How can a small protein grip a surface that mixes long, positively charged side chains with exposed backbone and nonpolar patches? That is the problem posed by this site on a DUF2284 domain-containing protein from Bacillota, here paired with a 74-residue, three-helix minibinder. All structures and all gains or losses in binding are computed predictions, and none has been checked by experiment.

Target sequence: MTYQKQRFEARIATEELIEKYFDPAVTLAKCRACRGFASTWSCPDFDFDPLDFWKGFSRFHLIVDRISNEGAASVAAAKDRLLAEKSLYDAEMLALEKERPGSCALAAQECAHCTKCARLAGKPCLHPEQMRYALESLGMLAVNLVKDQFGFDVLWSDGKSVPAYYLLVGGILE

Starting binder: QRRRRRLTLEEWYELMEEYFARALETLDPDDIDDEFVEDLREFQRQLDEDDYFEFQQFLFQQGDEFAEKLRRLQ

In silico complex, binder last:
């Protein structure tokens, strides 16, 4: 069974993004509890200030893919669908970055390029050309941003069933 | 280097609820005990990918509820 994928795009000045959505206390609380915290190079803590990262750019091309879970045979099938779409999404963002000099891609969710990240061994990233940060890891309230821009909610599993869709949230900084 | 008992997913959910409750109470996640937080992360590393995916969904949901509660305090 095929499934629907819809793409939503917006362009936002980074100054506005910082003013309205930058809240590292909230995003750090989420990140600090996650297994990826300090275990991948794409997740905090960072050796740089995320605010300085955002201030290096003028505009954010927000690109959101909404992946329907309709017709998924199981929770595992919905997960596999999302992860397959994440892989394609991240590769596409990297390709767009290459076409736009001076730009920087953001990944949807944490880096998944390695089975075990070199950070756990205290070593530099093995694939710096592929590793990109996620919007939430850099302190941005993605839920508020998506709701304001497109009018729909970010949905999560309740442990018993999958929601109607999952989102891949990222884009290109310019 | 204490031996650590393996927790069930239900016990994990309770610990995650406790984490965000503490974060809200302190208004600073860095005030939460490092040992508690590292135990929570280490148990996640022991989950298979399907269990981890479901737990991560719960984590994000709890984080969204935390964000909403924090906004009301400001």
């Amino acid at each position: 069974m095929t499934y629907q994928k819809q793409r939503f795009e917006a362009r936002i000045a980074t100054e506005e993004l910082i003013e309205k959505y930058f809240d590292p206390a909230v995003t750090l609380a989420k990140c600090r509890a996650c297994r990826g915290f300090a275990s991948t190079w794409s997740c905090p803590d960072f050796d740089f200030d995320p605010l300085d990262f955002w201030k290096g750019f003028s505009r954010f091309h927000l690109i959101v893919d909404r992946i329907s879970n309709e017709g998924a045979a199981s929770v595992a099938a919905a997960k596999d669908r999302l992860l397959a779409e994440k892989s394609l999404y991240d590769a596409e963002m990297l390709a767009l970055e290459k076409e736009r000099p001076g730009s920087c891609a953001l990944a949807a969710q944490e880096c998944a390029h390695c089975t075990k990240c070199a950070r756990l061994a205290g070593k530099p990233c093995l694939h710096p050309e592929q590793m990109r940060y996620a919007l939430e890891s850099l302190g941005m309230l993605a839920v508020n941003l998506v709701k304001d821009q497109f009018g729909f909610d970010v949905l999560w599993s309740d442990g018993k069933s999958v929601p109607a869709y999952y989102l891949l949230v990222g884009g290109i900084l310019e | 280097q204490r031996r650590r008992r393996r927790l069930t997913l239900e016990e994990w959910y309770e610990l995650m609820e406790e984490y965000f409750a503490r974060a809200l109470e302190t208004l600073d996640p860095d005030d939460i005990d490092d040992e508690f937080v590292e135990d929570l992360r280490e148990f996640q590393r022991q989950l298979d990918e399907d269990d981890y995916f479901e737990f991560q969904q719960f984590l994000f949901q709890q984080g969204d509820e935390f964000a909403e509660k924090l906004r009301r305090l400001q």

Each mutant is made from, and compared with, the current lead, which at first is the starting binder. Substitutions are always in the binder.

What happens with I32->V/D64->V?

Result: The mutant ranks far lower and cannot be placed reliably on the target. In the lead, the backbone of loop residue I32 hydrogen-bonds to target R32, while D64 in helix 3 forms a salt bridge with target K30 and a hydrogen bond with target W156. Valine can make neither of the aspartate's bonds, though either substitution could be responsible.

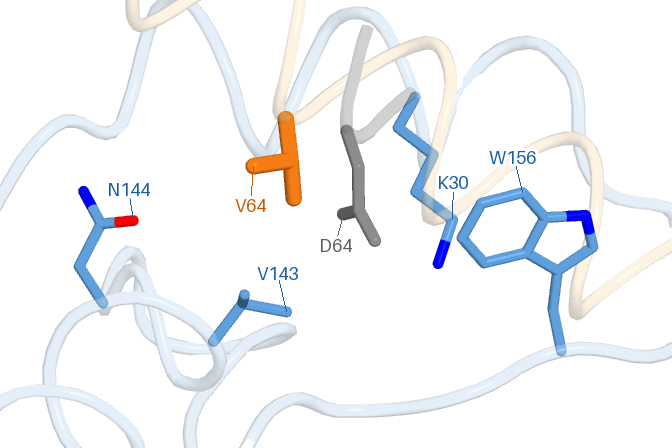
D64->V beside target K30 and W156, with the old side chain gray, the new one orange and target residues blue. Only one of the repeated predictions is pictured each time, with dashes for its possible hydrogen bonds; some don't hold up in repeat predictions, and the text doesn't count them.

How does L59->V/F60->D, in helix 3, fare?

Result: It is predicted to boost binding and becomes the current lead. L59 rests against target A33 and C34, whereas V59 only grazes A33; D60 keeps the phenylalanine's contact with target W156. Binder R41 and Y52 gain hydrogen bonds to the target backbone at C34 and R35, respectively, so the smaller side chains may let their neighbors settle more favorably.

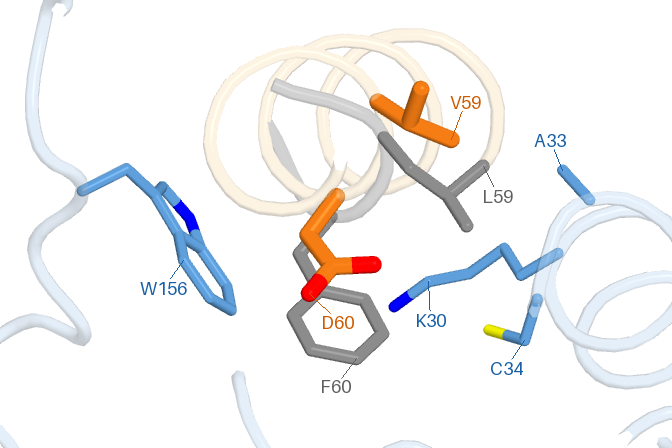
L59->V/F60->D with target K30, A33, C34 and W156.

What does L47->G/F53->H do?

Result: The predicted effect is strongly negative, with no dependable bound arrangement. Loop residue L47 has no lasting target contact, but F53 in helix 3 nestles among target V75, K79, L82 and Y166. The more polar histidine probably suits this patch poorly, and glycine may loosen the loop.

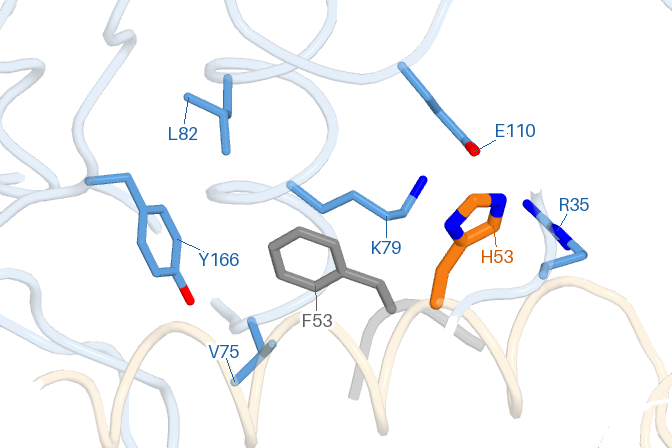
F53->H, overlaid on the lead's pose, near target V75, K79, L82 and Y166.

Where does Q44->G/L47->Y rank?

Result: Far lower, and its placement is uncertain. Q44 in helix 2 hydrogen-bonds to the backbone of target A33 and lies against target R35. Glycine removes that side chain and may weaken the helix, although the tyrosine's part cannot be separated.

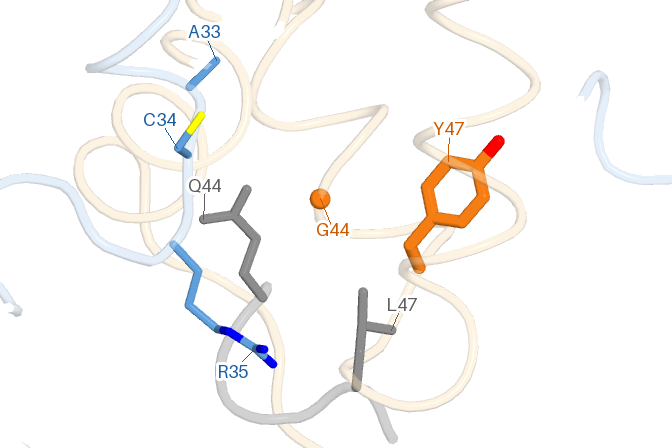
Q44->G/L47->Y, overlaid on the lead's pose, with target A33, C34 and R35.

What follows from E49->D/R71->Q, both in helix 3?

Result: Predicted binding is essentially unchanged, and the lead stays. The shorter D49 gives up a salt bridge to target R35 and just brushes target K79, while Q71 retains only a faint contact in place of a hydrogen bond to target N144. Neither original bond appears essential.

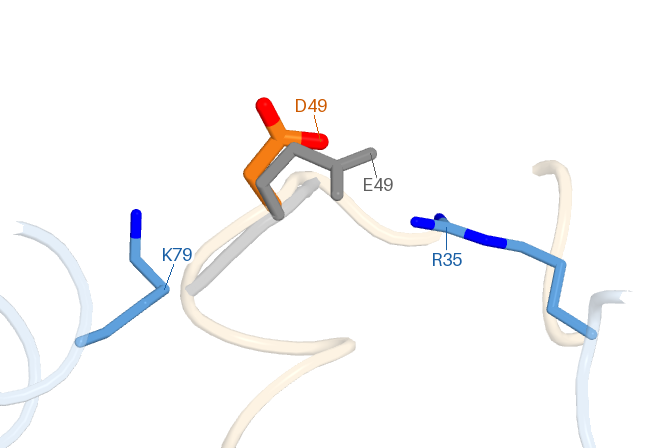
E49->D with target R35 and K79.

How about Y52->M/L70->F?

Result: This pair is predicted to diminish binding greatly, and no convincing complex emerges. In helix 3, Y52 lies against target R35 and hydrogen-bonds to its backbone, while L70 meets target V26. Methionine lacks the tyrosine's ring and hydroxyl, and phenylalanine may fit less well than leucine.

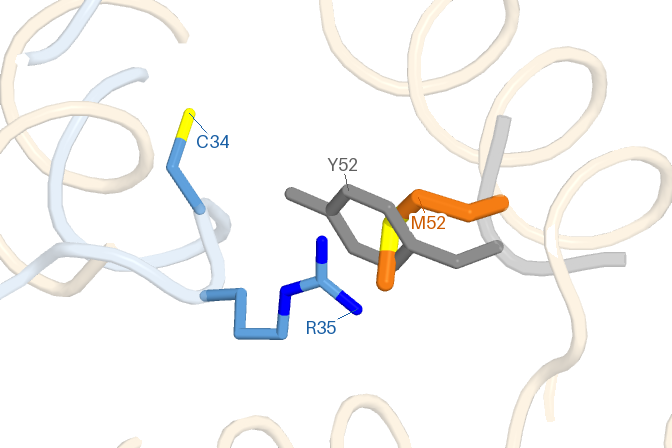
Y52->M, overlaid on the lead's pose, beside target C34 and R35.

What comes of Q44->G/D64->L?

Result: The mutant ranks far lower, without a trustworthy pose. The new residues cannot reproduce the hydrogen bond from Q44 to target A33 or the polar bonds from D64 to target K30 and W156. Both positions again seem important, though neither is changed alone.

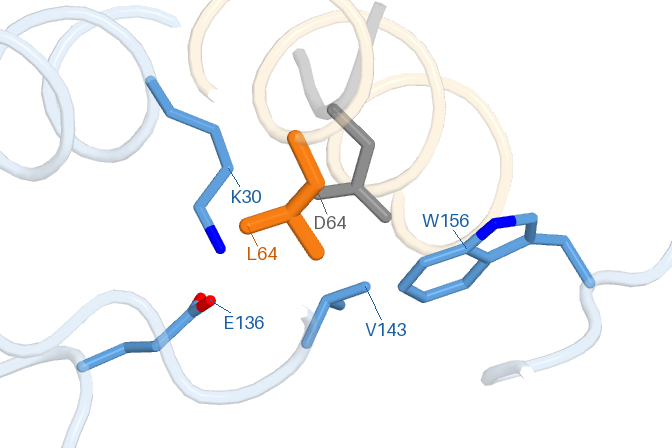
D64->L near target K30, V143 and W156.

What is the effect of Q57->L/G63->Q, in helix 3?

Result: The predicted effect is sharply negative. L57 still touches target W156 and Y166 but loses the glutamine's hydrogen bonds to target Y166 and the S157 backbone. Q63 presses on target V26, T27 and K30, where glycine only skims K30. The binder shifts, perhaps because of the lost bonds, the added bulk or both.

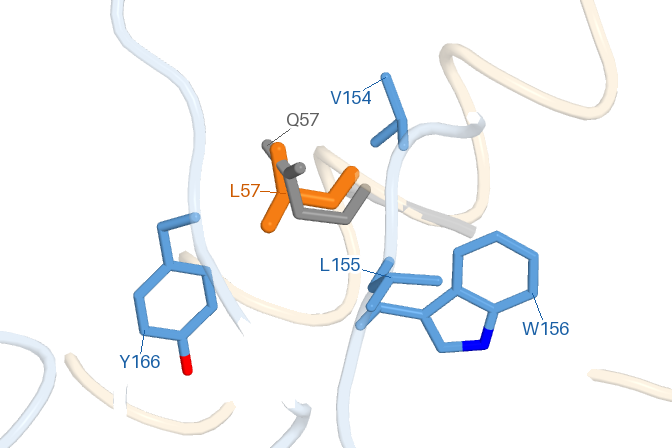
Q57->L near target V154, W156 and Y166, with the old binder overlaid on the new pose.

How does R41->Q/Q74->R compare?

Result: It ranks higher and is carried forward as the current lead. In helix 2, R41 hydrogen-bonds to the target backbone at R32 and C34; Q41 does so at C34, R35 and F37. At the binder's tip, previously unengaged, R74 forms a salt bridge with target D23. A neutral amide that both donates and accepts hydrogen bonds plausibly suits this arginine-flanked loop, but either substitution may supply the gain.

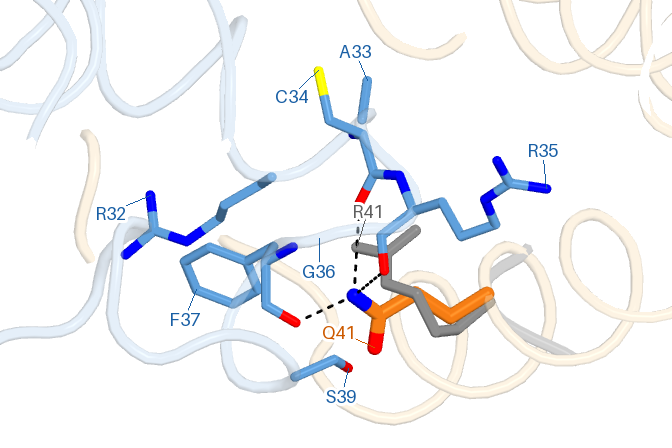
R41->Q with target R32, C34, R35 and F37.

What happens with R45->A/E54->Y?

Result: A large drop in binding is predicted. Alanine in helix 2 loses the arginine's contact with target R35. In helix 3, Y54 keeps the glutamate's contact with target V75 and reaches target S157 and G159, but binder F53 leaves target V75 and binder Q57 stops packing against target Y166.

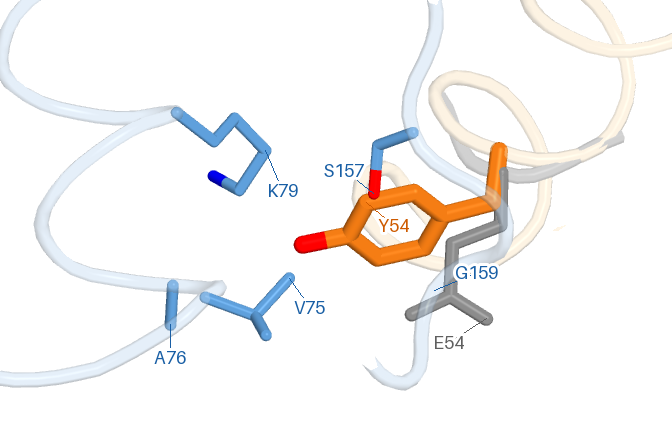
E54->Y with target V75, S157 and G159.

And with R4->E/E54->Y?

Result: This mutant also ranks far lower. Position 4 has no steady target contact before or after. Y54 adds a hydrogen bond to the backbone of target V75, yet binder F53 and Q57 lose the same packing as before, suggesting that the ring displaces its neighbors.

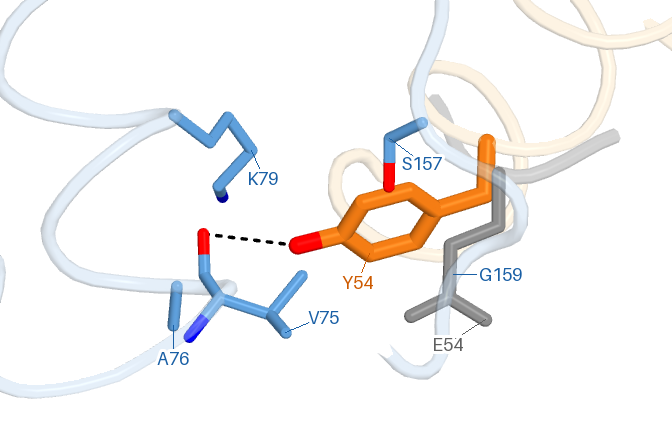
E54->Y among target V75, A76, K79, S157 and G159.

Where does L47->A/E54->Y land?

Result: The predicted effect is again strongly negative. A47 gains a glancing contact with target R35, and Y54 meets target V75 and G159, while binder Q41 loses its hydrogen bond to target F37. As the substitution shared by three large losses, the tyrosine is the likeliest cause.

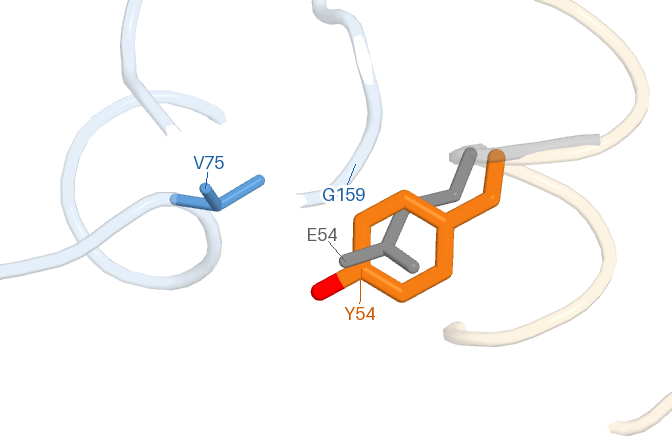
E54->Y beside target V75 and G159.

What does E49->Q/F53->L bring?

Result: It is predicted to diminish binding severely. Q49 loses the salt bridge to target R35, and L53 leaves the patch of target V75, K79, L82 and Y166 as the binder shifts. Since losing that bridge is tolerated in E49->D/R71->Q, the missing aromatic ring is the stronger suspect.

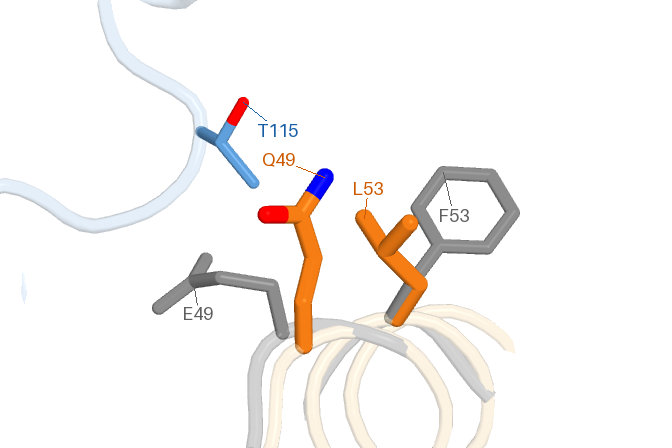
E49->Q/F53->L and target T115, with the old binder overlaid on the new pose.

How does I32->Y/Y52->E fare?

Result: It ranks far lower, with no reliable placement. In the lead, I32 leans on target R32, and Y52 holds target R35 through packing and a backbone hydrogen bond. Glutamate's complementary charge may be a poor exchange for that fit, or tyrosine may be too bulky at position 32.

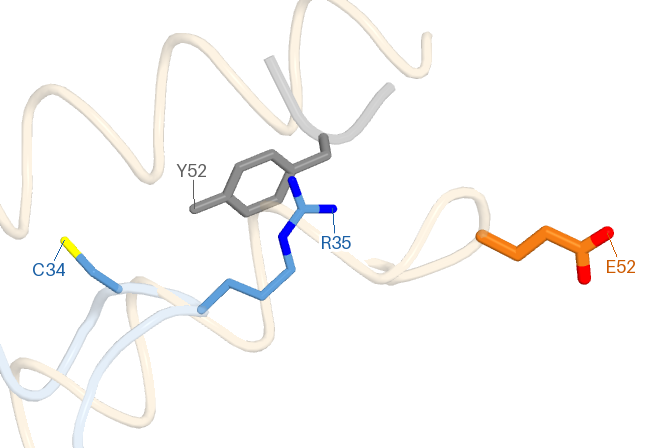
Y52->E, overlaid on the lead's pose, near target C34 and R35.

What about V59->N/D64->Y?

Result: The predicted effect is negative. N59 only brushes the target, much as valine does. Y64 lies against target V143 and W156 but lacks the aspartate's salt bridge to target K30 and hydrogen bond to W156. Binder D60 pairs with that lysine instead, which may partly compensate.

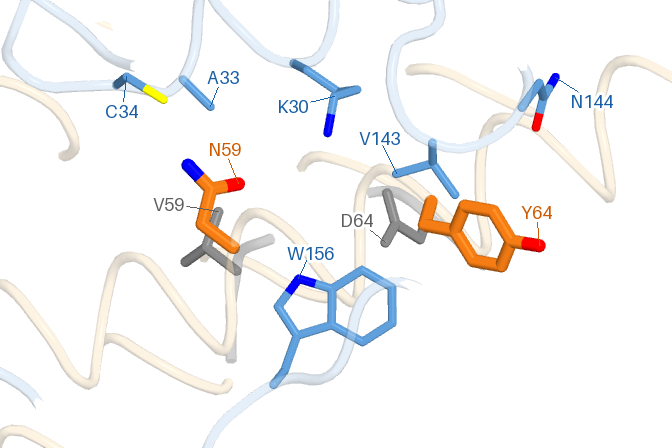
V59->N/D64->Y with target K30, A33, V143 and W156.

How does M16->Q/L70->R rank?

Result: Much lower than the lead. Position 16 in helix 1 grazes target A33 either way, while R70 improves on leucine's faint contact with target V26 and adds a salt bridge to target D23. Binder Q41 and Y52 lose hydrogen bonds to target F37 and R35, but other contacts form, so the contacts do not fully explain the drop.

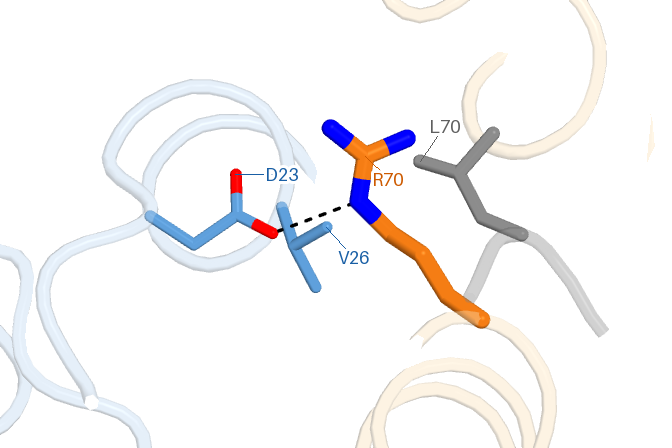
L70->R beside target D23 and V26.

What follows from E49->Y/G63->D?

Result: Binding is predicted to diminish steeply, and the bound arrangement is uncertain. Tyrosine cannot keep the salt bridge from E49 to target R35, and aspartate adds a side chain where G63 sits close to target K30. As with glutamine at position 63, crowding is a possible cause.

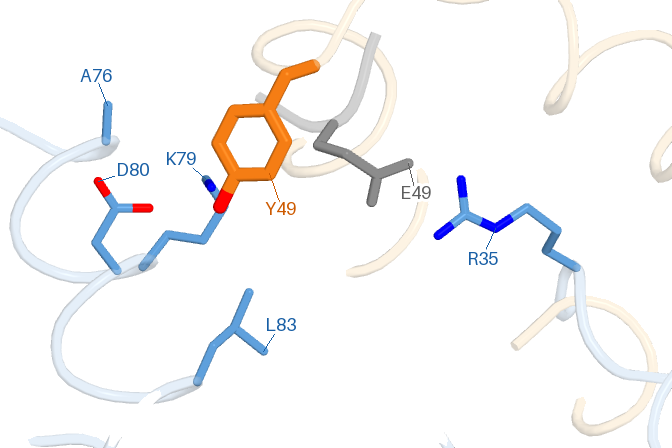
E49->Y, overlaid on the lead's pose, near target R35, K79 and L83.

What does E49->W/L70->N do?

Result: The mutant ranks far lower. W49 trades the salt bridge with target R35 for contact with target L83, and N70 loses leucine's light touch on target V26. Binder D50, Y52 and F53 each lose an interaction too, suggesting that the large ring disturbs the start of helix 3.

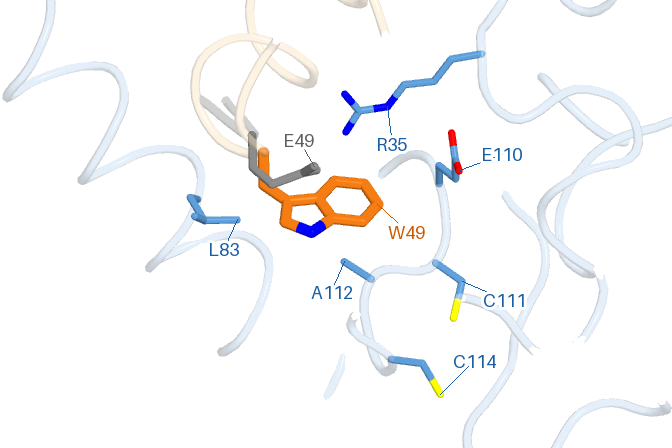
E49->W near target R35 and L83, with the old binder overlaid on the new pose.

Which design comes out best?

The lead carrying R41->Q/L59->V/F60->D/Q74->R ranks far higher than the starting binder, and its interface is predicted with confidence.

Final sequence: QRRRRRLTLEEWYELMEEYFARALETLDPDDIDDEFVEDLQEFQRQLDEDDYFEFQQFVDQQGDEFAEKLRRLR

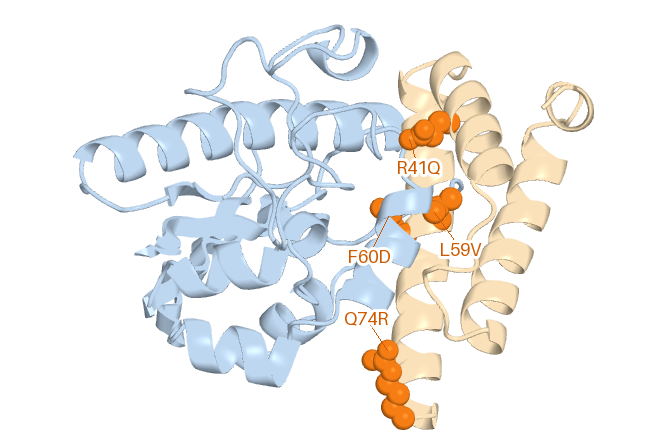
The final complex, with the target pale blue, the binder pale orange and the substituted side chains as orange spheres.

What does this target want from a binder?

The predictions favor polar side chains that bond to the target backbone from A33 to F37: glutamines at binder positions 41, 44 and 56, and tyrosine at 52. In helix 3 they favor phenylalanine at 53 for the patch around target L82 and Y166, glutamine at 57 for the target S157 backbone, and aspartate at 64 for target K30 and W156. The smaller binder residues V59 and D60 are favored together, as is Q41 with an R74 that reaches target D23. Binder Y19, F20 and F66 add aromatic packing but remain untested.

The predictions argue against glycine at binder position 44, aromatic rings at 49, tyrosine at 54, added bulk at 63 and hydrophobic replacements at 64. Because every mutant carries two substitutions, these assignments are inferences. The recurring pattern is that a new contact does not ensure better predicted binding when existing hydrogen bonds and packing are lost around it.